A surface that mixes acidic and basic side chains with exposed backbone is an awkward thing to bind, because every polar group a binder covers must give up water and find a new partner. The site considered here, formed by helices and loops of a bacterial 5-carboxymethyl-2-hydroxymuconate isomerase, posed that problem to a nanobody.

The target sequence: MPHFIIDCSQDILQQRSPDELMDTVYKAADETGLFAPNDIKVRLQPYQYYRLGTDKRSFLHVFGYIMEGRSKEQKANLSRQICIRLSELLADISFLSVNISDFETATYSNKALIHPENTDKDRHFGL

The starting nanobody: QVQLVESGGGLVQPGRSLRLSCAASGYILSLFVNAWYRQAPGKQRELVASIRANDVIEYADSVKGRFTISRDNGKNTVYLQMNSLKPEDTAVYYCNVARERYWGQGTQVTVSS

Folding the sequences together gives this model.
Amino acid sequence: MPHFIIDCSQDILQQRSPDELMDTVYKAADETGLFAPNDIKVRLQPYQYYRLGTDKRSFLHVFGYIMEGRSKEQKANLSRQICIRLSELLADISFLSVNISDFETATYSNKALIHPENTDKDRHFGL
Amino acid sequence: QVQLVESGGGLVQPGRSLRLSCAASGYILSLFVNAWYRQAPGKQRELVASIRANDVIEYADSVKGRFTISRDNGKNTVYLQMNSLKPEDTAVYYCNVARERYWGQGTQVTVSS
Repeated sequence: MPHFIIDCSQDILQQRSPDELMDTVYKAADETGLFAPNDIKVRLQPYQYYRLGTDKRSFLHVFGYIMEGRSKEQKANLSRQICIRLSELLADISFLSVNISDFETATYSNKALIHPENTDKDRHFGL
Repeated sequence: QVQLVESGGGLVQPGRSLRLSCAASGYILSLFVNAWYRQAPGKQRELVASIRANDVIEYADSVKGRFTISRDNGKNTVYLQMNSLKPEDTAVYYCNVARERYWGQGTQVTVSS
């Protein structure tokens, strides 16, 4: 159930469409094979107001949230592949970064987990 | 820098077995989706089997129960065990890493009497 949230300066959207940016993140995540393709969720929020040091003009950051249980190496590769693919698309961007954070299984919930018929089945899916 | 080298193809009689190997350098296979594709003369390339980094495996319907994909992380190698081979399995078999990103050169498998 991975979520990737693209925060960016609004000027980025003059260079690349939201769909292109979201598809790039989707493809990079899918190439790692860590997730079922239908589980990968990507969204984008442009910022009108922001500050970047003294003279920098643009940023894009991807927050990746995934269920715990992947290794440090798998998570490092995930962030690296996303960053590589986006850097190819945005050669002149001032700040480009990606992080991967875990959801804890014990505190995570979704619609499937709360469905009575799925309670016993849910131990190995959808996460 | 990334190289994928297939081996294990050849000519065999129907009903026999072959094991294809794909050794990778420059990439850690277990960090990406790995797959075998095949292309018969005059046909489009088709997925045969795939294994994801979390070890979820998929097979084409035409090979289920006969073919097995596996990976040896210590050798950085993915395998395709092909049992009960049929003439329609005749094709060039390609190793693939990271969906459409990296491809091997292909190895010929010919099944005929």

Residues are numbered sequentially along each chain, without an antibody numbering scheme. All structures and verdicts were computed, and no affinity was measured.

In the starting model, the nanobody's first binding loop, CDR1, lay against the target's Glu31, Glu73, Gln74, Asn77 and Gln81. CDR2 met the target's loop around Gly33, while CDR3 faced its Asp30 and Glu31. Each variant was made from the running best and compared with it, beginning with this design.

Lysine in place of Val33, with aspartate in place of Arg101, probably made a far worse binder. Val33 had shared a backbone hydrogen bond with the target's Glu31, and Arg101 had formed a salt bridge to that glutamate and a hydrogen bond to Gln81. The variant had no reliable pose, but an acid facing Glu31 plausibly outweighed any relief from removing a positive charge near the target's Arg85.

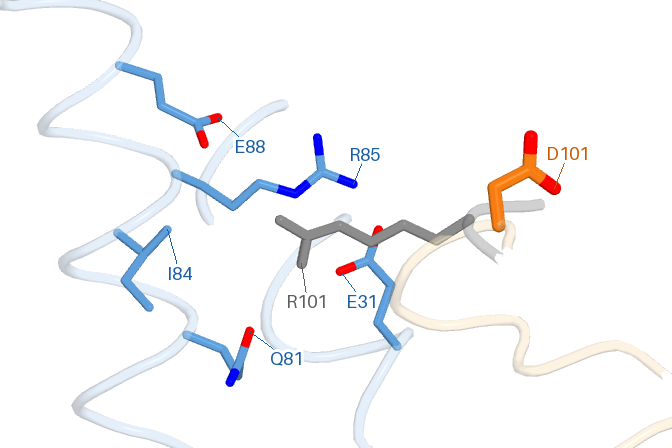
Aspartate in place of Arg101, overlaid on the earlier pose near target Glu31, Gln81 and Arg85, with the old side chain gray, the new one orange and target residues blue. Each close-up shows one of several predicted models, with close polar atoms joined by dashes; the text counts only contacts that most of the models share.

The complex bearing asparagine in place of both Leu31 and Ala53 was predicted to be much looser. Leu31 had packed against the target's Glu73, Gln74 and Asn77, with a backbone hydrogen bond to Asn77, while Ala53 bonded backbone to backbone with Gly33. No convincing pose remained, perhaps because the new amides were costly to strip of water.

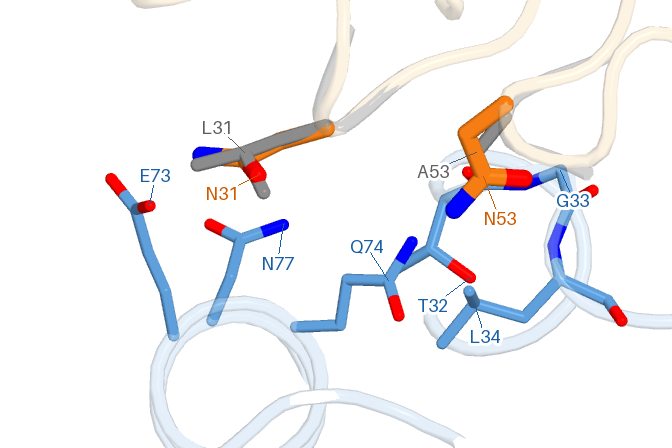
Asparagines in place of Leu31 and Ala53, overlaid on the earlier pose near target Gly33, Gln74 and Asn77.

With aspartate in place of Asn54 and glycine in place of Ala98, the modelled complex seemed about as tightly bound. Position 54 only grazed the target's Gly33 and Leu34 either way. Glycine gave up most of Ala98's contact with Glu31, while the binder's Arg52 gained packing against Phe35. Both sites appeared to tolerate these mutations, but the starting design stayed the running best.

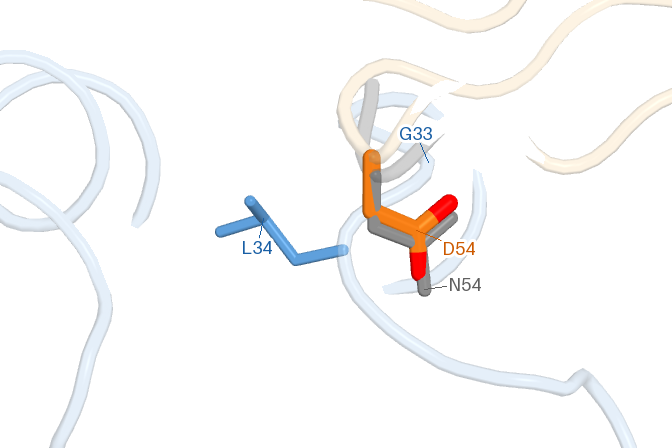
Aspartate in place of Asn54, beside target Gly33 and Leu34.

Predicted affinity was severely compromised by valine in place of both Ala53 and Arg99. Arg99 had lain against the target's Asp30 and Glu31 and formed a salt bridge with Asp30, which valine could not do. A branched side chain might also have crowded position 53's backbone bond to Gly33, though no dependable pose emerged to show it.

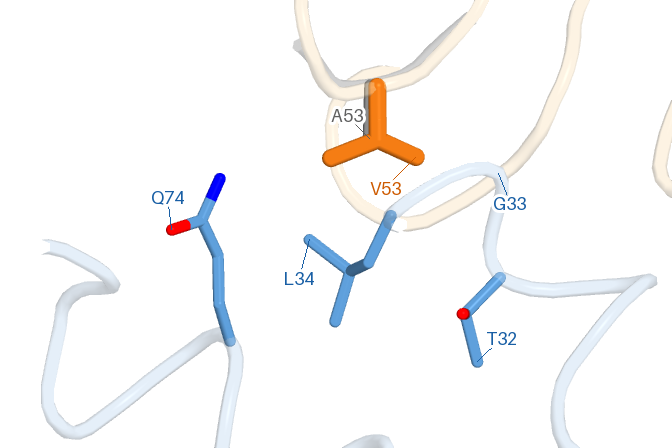
Valine in place of Ala53, overlaid on the earlier pose near target Gly33, Leu34 and Gln74.

Lysine in place of Arg52, with valine in place of Ala98, probably gave a much poorer binder. Arg52 had rested on the target's Gly33 and hydrogen-bonded to the backbone of Phe35, and Ala98 had sat against Glu31. Lysine keeps the charge but lacks arginine's flat, multi-donor tip, and valine needs more room than alanine. Either could explain why the pose became uncertain.

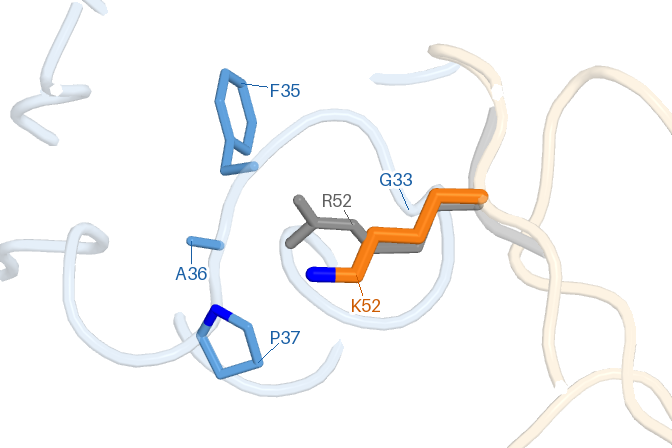
Lysine in place of Arg52, overlaid on the earlier pose near target Gly33 and Phe35.

The complex with valine in place of Ile28 and tyrosine in place of Arg99 was likely far looser, and its pose was unresolved. Ile28 had only brushed the target's Glu73, so suspicion fell mainly on position 99, where a neutral ring could not replace the salt bridge to Asp30.

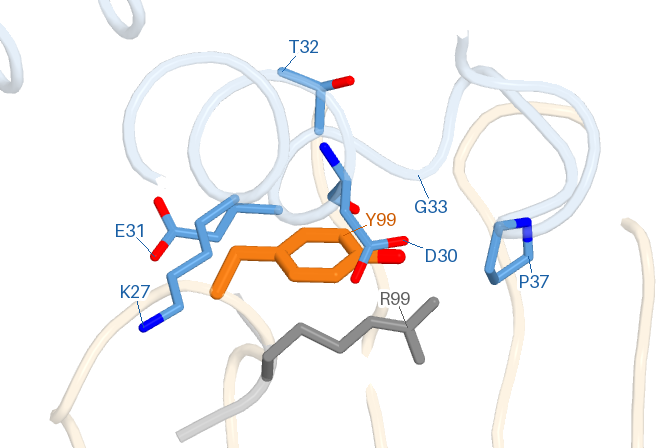
Tyrosine in place of Arg99, overlaid on the earlier pose near target Asp30 and Glu31.

With histidine in place of both Leu31 and Arg99, the complex seemed far more loosely bound in the prediction, which found no trustworthy pose. Histidine is shorter than arginine and mostly uncharged at neutral pH, making it an unlikely partner for the target's Asp30. It also put a polar ring where leucine had packed against Glu73, Gln74 and Asn77.

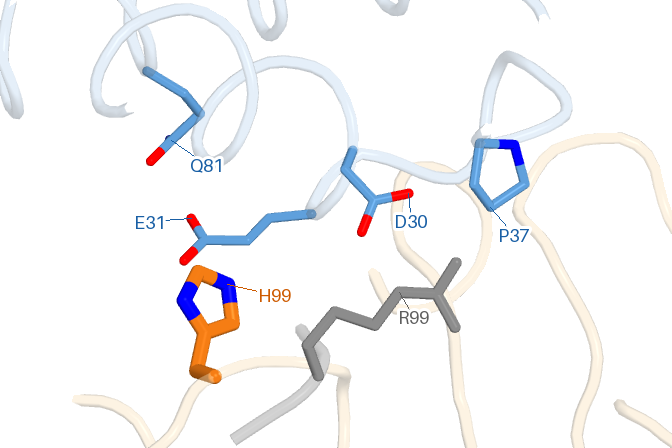
Histidine in place of Arg99, overlaid on the earlier pose near target Asp30 and Glu31.

For phenylalanine in place of Leu31 and leucine in place of Arg99, computed affinity fell sharply. Position 31 stayed hydrophobic beside the target's Gln74 and Asn77, but the bridge to Asp30 was again removed. That loss alone might explain the lack of a settled pose, so the variant said little about the ring itself.

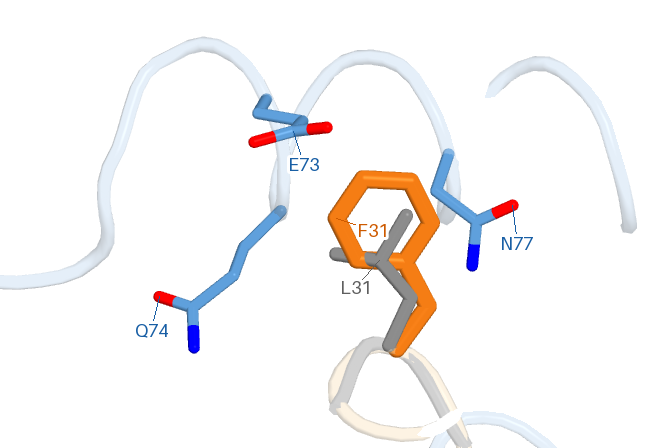
Phenylalanine in place of Leu31, overlaid on the earlier pose near target Glu73, Gln74 and Asn77.

Glutamine in place of Asn34, with phenylalanine in place of Ala53, probably made a better binder. Phe53 kept the backbone bond to the target's Gly33 and added packing against Leu34, Arg70 and Gln74, although the binder's Arg52 lost its bond to Phe35. A ring can cover both a leucine and the carbon stems of long polar side chains. Since position 34 made no steady contact before or after, Phe53 was the likelier contributor. Both mutations entered the running best.

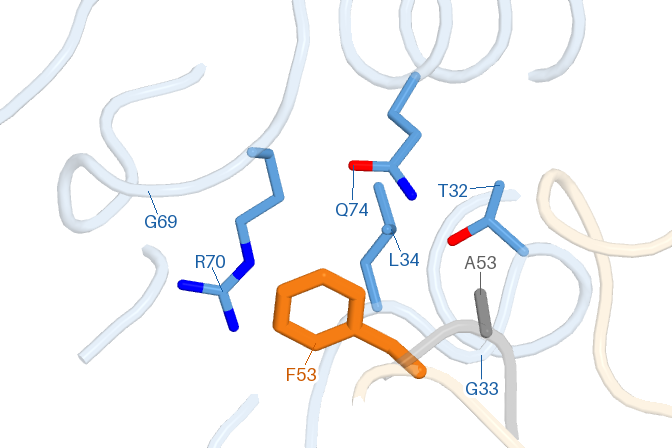
Phenylalanine in place of Ala53, among target Gly33, Leu34, Arg70 and Gln74.

The complex carrying asparagine in place of Arg52 and aspartate in place of Phe53 was expected to be far looser. Arg52 had covered the target's Gly33, and Phe53 had reached Leu34, Arg70 and Gln74. Two short polar side chains presumably could not replace that packing, even with Arg70 nearby to attract an acid, and no credible pose was found.

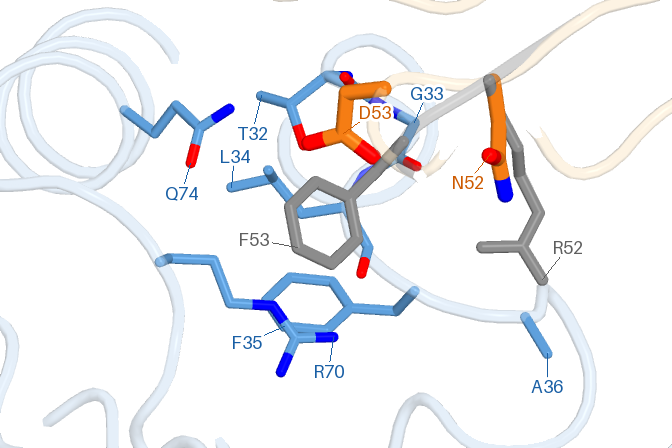
Asparagine in place of Arg52 and aspartate in place of Phe53, overlaid on the earlier pose near target Gly33, Leu34 and Arg70.

With glycine in place of Leu31 and tyrosine in place of Phe32, the modelled complex seemed much more loosely bound. Glycine removed the side chain that had met the target's Glu73, Gln74 and Asn77, while tyrosine added a hydroxyl to the ring resting on Gln81. The deletion looked more disruptive, but the pose was too uncertain to assign blame.

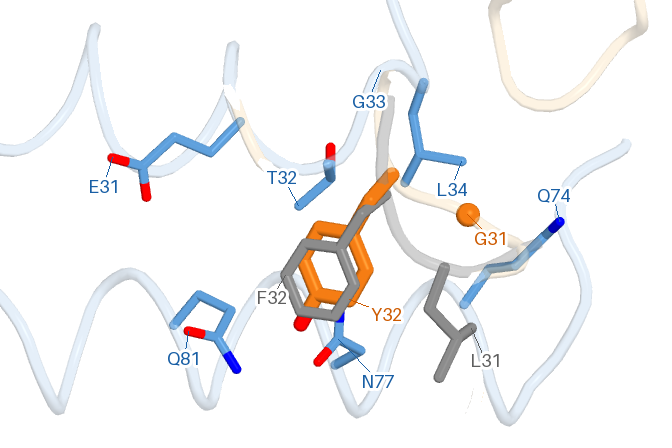
Glycine in place of Leu31 and tyrosine in place of Phe32, overlaid on the earlier pose near target Gln74, Asn77 and Gln81.

Predicted affinity was badly compromised by histidine in place of Leu31 and arginine in place of Ala98, with no clear pose. Arginine might seem a natural partner for the target's Glu31, but it may not have fitted where alanine's methyl group had sat. Leucine's packing around Asn77 was altered too, leaving two possible causes.

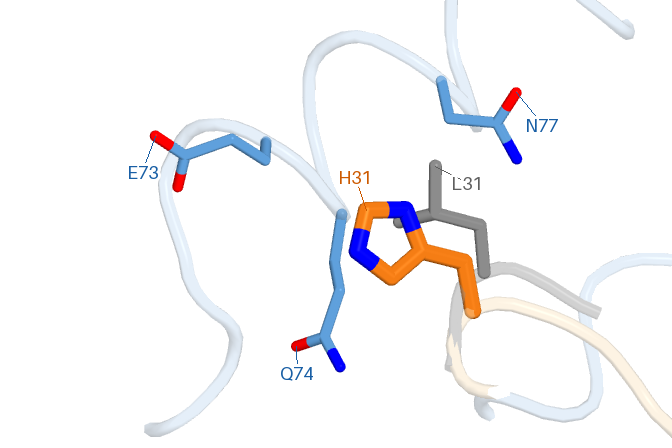
Histidine in place of Leu31, overlaid on the earlier pose near target Glu73, Gln74 and Asn77.

Glycine in place of both Phe53 and Ala98 probably made a worse binder. The backbone bond to the target's Gly33 survived, but the packing on Leu34, Arg70 and Gln74 vanished, and position 98 scarcely reached Glu31. Because Gly98 had appeared in a neutral variant earlier, the missing ring was the more plausible cause.

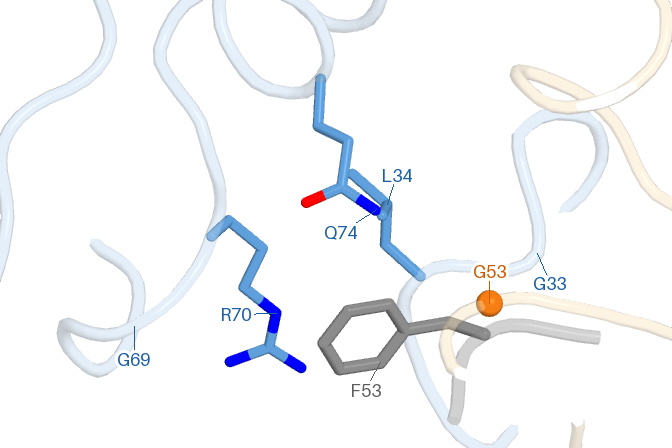
Glycine in place of Phe53, near target Leu34, Arg70 and Gln74.

The complex with alanine in place of Ser30 and glutamine in place of Arg101 was likely much looser, lacking any reliable pose. Ser30 had no steady target contact, whereas Arg101 had packed against Glu31 and paired with its charge. Like the earlier aspartate, glutamine could not form that salt bridge, suggesting that the charge mattered despite the target's nearby Arg85.

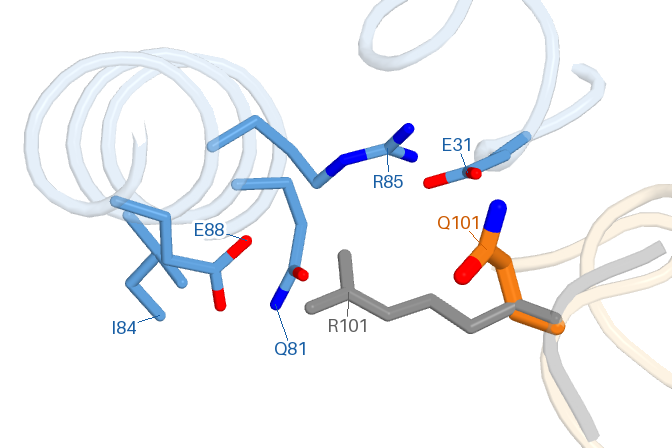
Glutamine in place of Arg101, overlaid on the earlier pose near target Glu31, Gln81 and Arg85.

With lysine in place of Arg52 and tyrosine in place of Arg99, the complex seemed far more loosely bound in the prediction. Both mutations had appeared in poor variants before, and the pose was again undefined. Phe53 apparently could not compensate for disturbing the contact with the target's Gly33 and removing the bridge to Asp30.

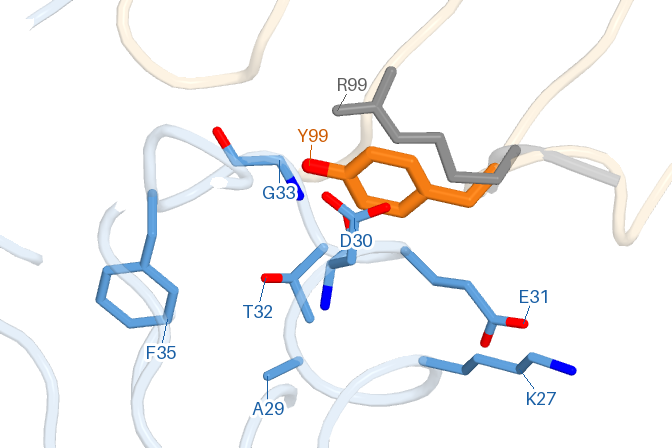
Tyrosine in place of Arg99, overlaid on the earlier pose near target Asp30, Glu31 and Gly33.

Predicted affinity improved with proline in place of Ile28 and glycine in place of Asn54. Neither position held a steady target contact before or after, but the binder's Tyr27 now packed against the target's Asn77 and hydrogen-bonded to it. Proline restricts the backbone and glycine permits unusual turns, so loop shape may have been responsible. The pair was carried into the running best.

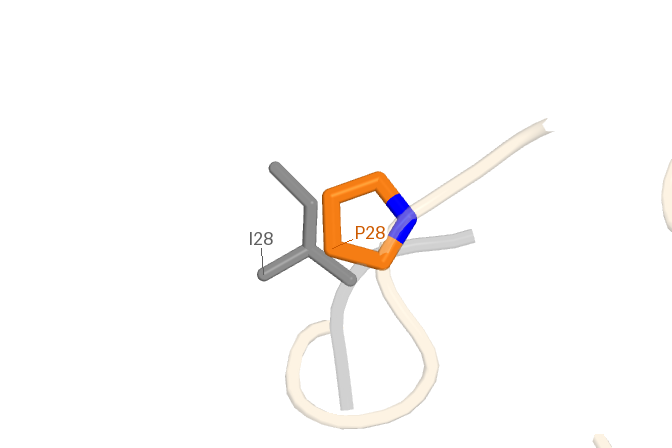
Proline in place of Ile28, with no target residue close enough to draw.

Isoleucine in place of Leu29, with glycine in place of Ser30, probably gave a better binder. These CDR1 positions also lacked steady contacts in either form, yet the binder's Phe32 gained packing on the target's Glu31. The loop may have settled differently, though the contacts did not reveal how. This variant became the running best.

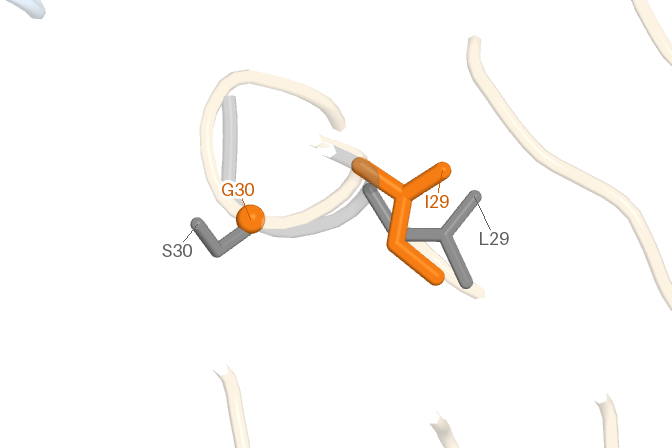
Isoleucine in place of Leu29 and glycine in place of Ser30, with no target residue close enough to draw.

The complex bearing leucine in place of Tyr27 and proline in place of Val33 was predicted to be far looser. Leucine lacks tyrosine's hydroxyl for bonding to the target's Asn77, and proline, with no backbone NH, could have disrupted the main-chain bond to Glu31. No firm pose remained to distinguish the two.

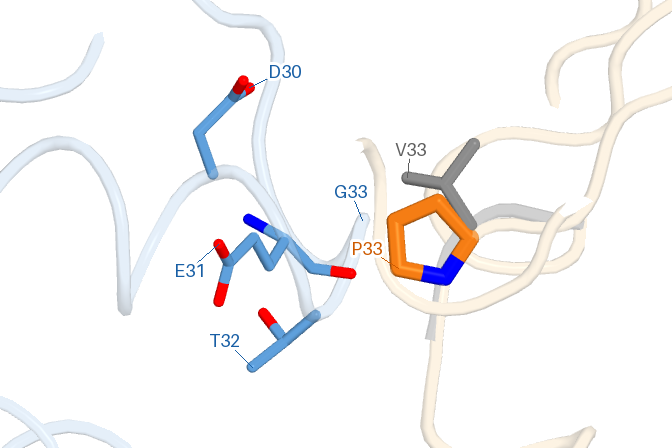
Proline in place of Val33, overlaid on the earlier pose near target Glu31 and Thr32.

The best design overall therefore carried Pro28, Ile29, Gly30, Gln34, Phe53 and Gly54. It was predicted to bind far better than the start, with a confidently modelled interface.

Its sequence: QVQLVESGGGLVQPGRSLRLSCAASGYPIGLFVQAWYRQAPGKQRELVASIRFGDVIEYADSVKGRFTISRDNGKNTVYLQMNSLKPEDTAVYYCNVARERYWGQGTQVTVSS

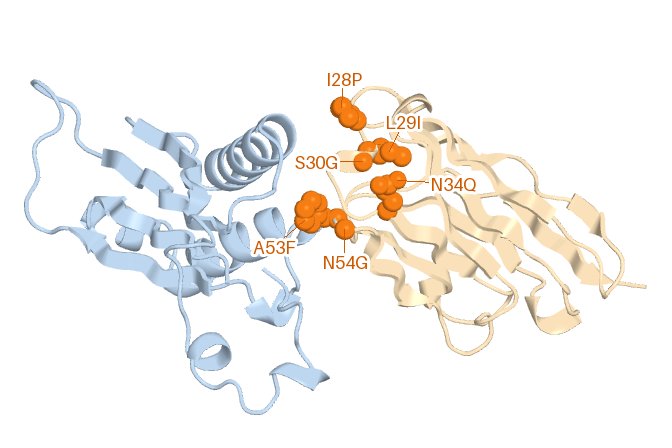
The final complex, with the target pale blue, the binder pale orange and side chains that differ from the start as orange spheres.

For this target, the predictions favored long, positive side chains facing Asp30 and Glu31, supplied by the binder's Arg99 and Arg101. They favored an aromatic ring at binder position 53 against the target's Leu34, Arg70 and Gln74, with Arg52 covering and hydrogen-bonding to Gly33. In CDR1, they favored Leu31 and Tyr27 around the target's Asn77, and Phe32 against its Glu31 and Gln81. Backbone hydrogen bonds from binder positions 31, 33 and 53 anchored these contacts, while neighboring loop positions offered room for indirect gains.

The predictions argued against replacing any of the three arginines or Leu31, stripping away the ring at 53, adding bulk at 98, or putting lysine or proline at 33. Since every mutation came with a partner, each of these preferences remains an inference.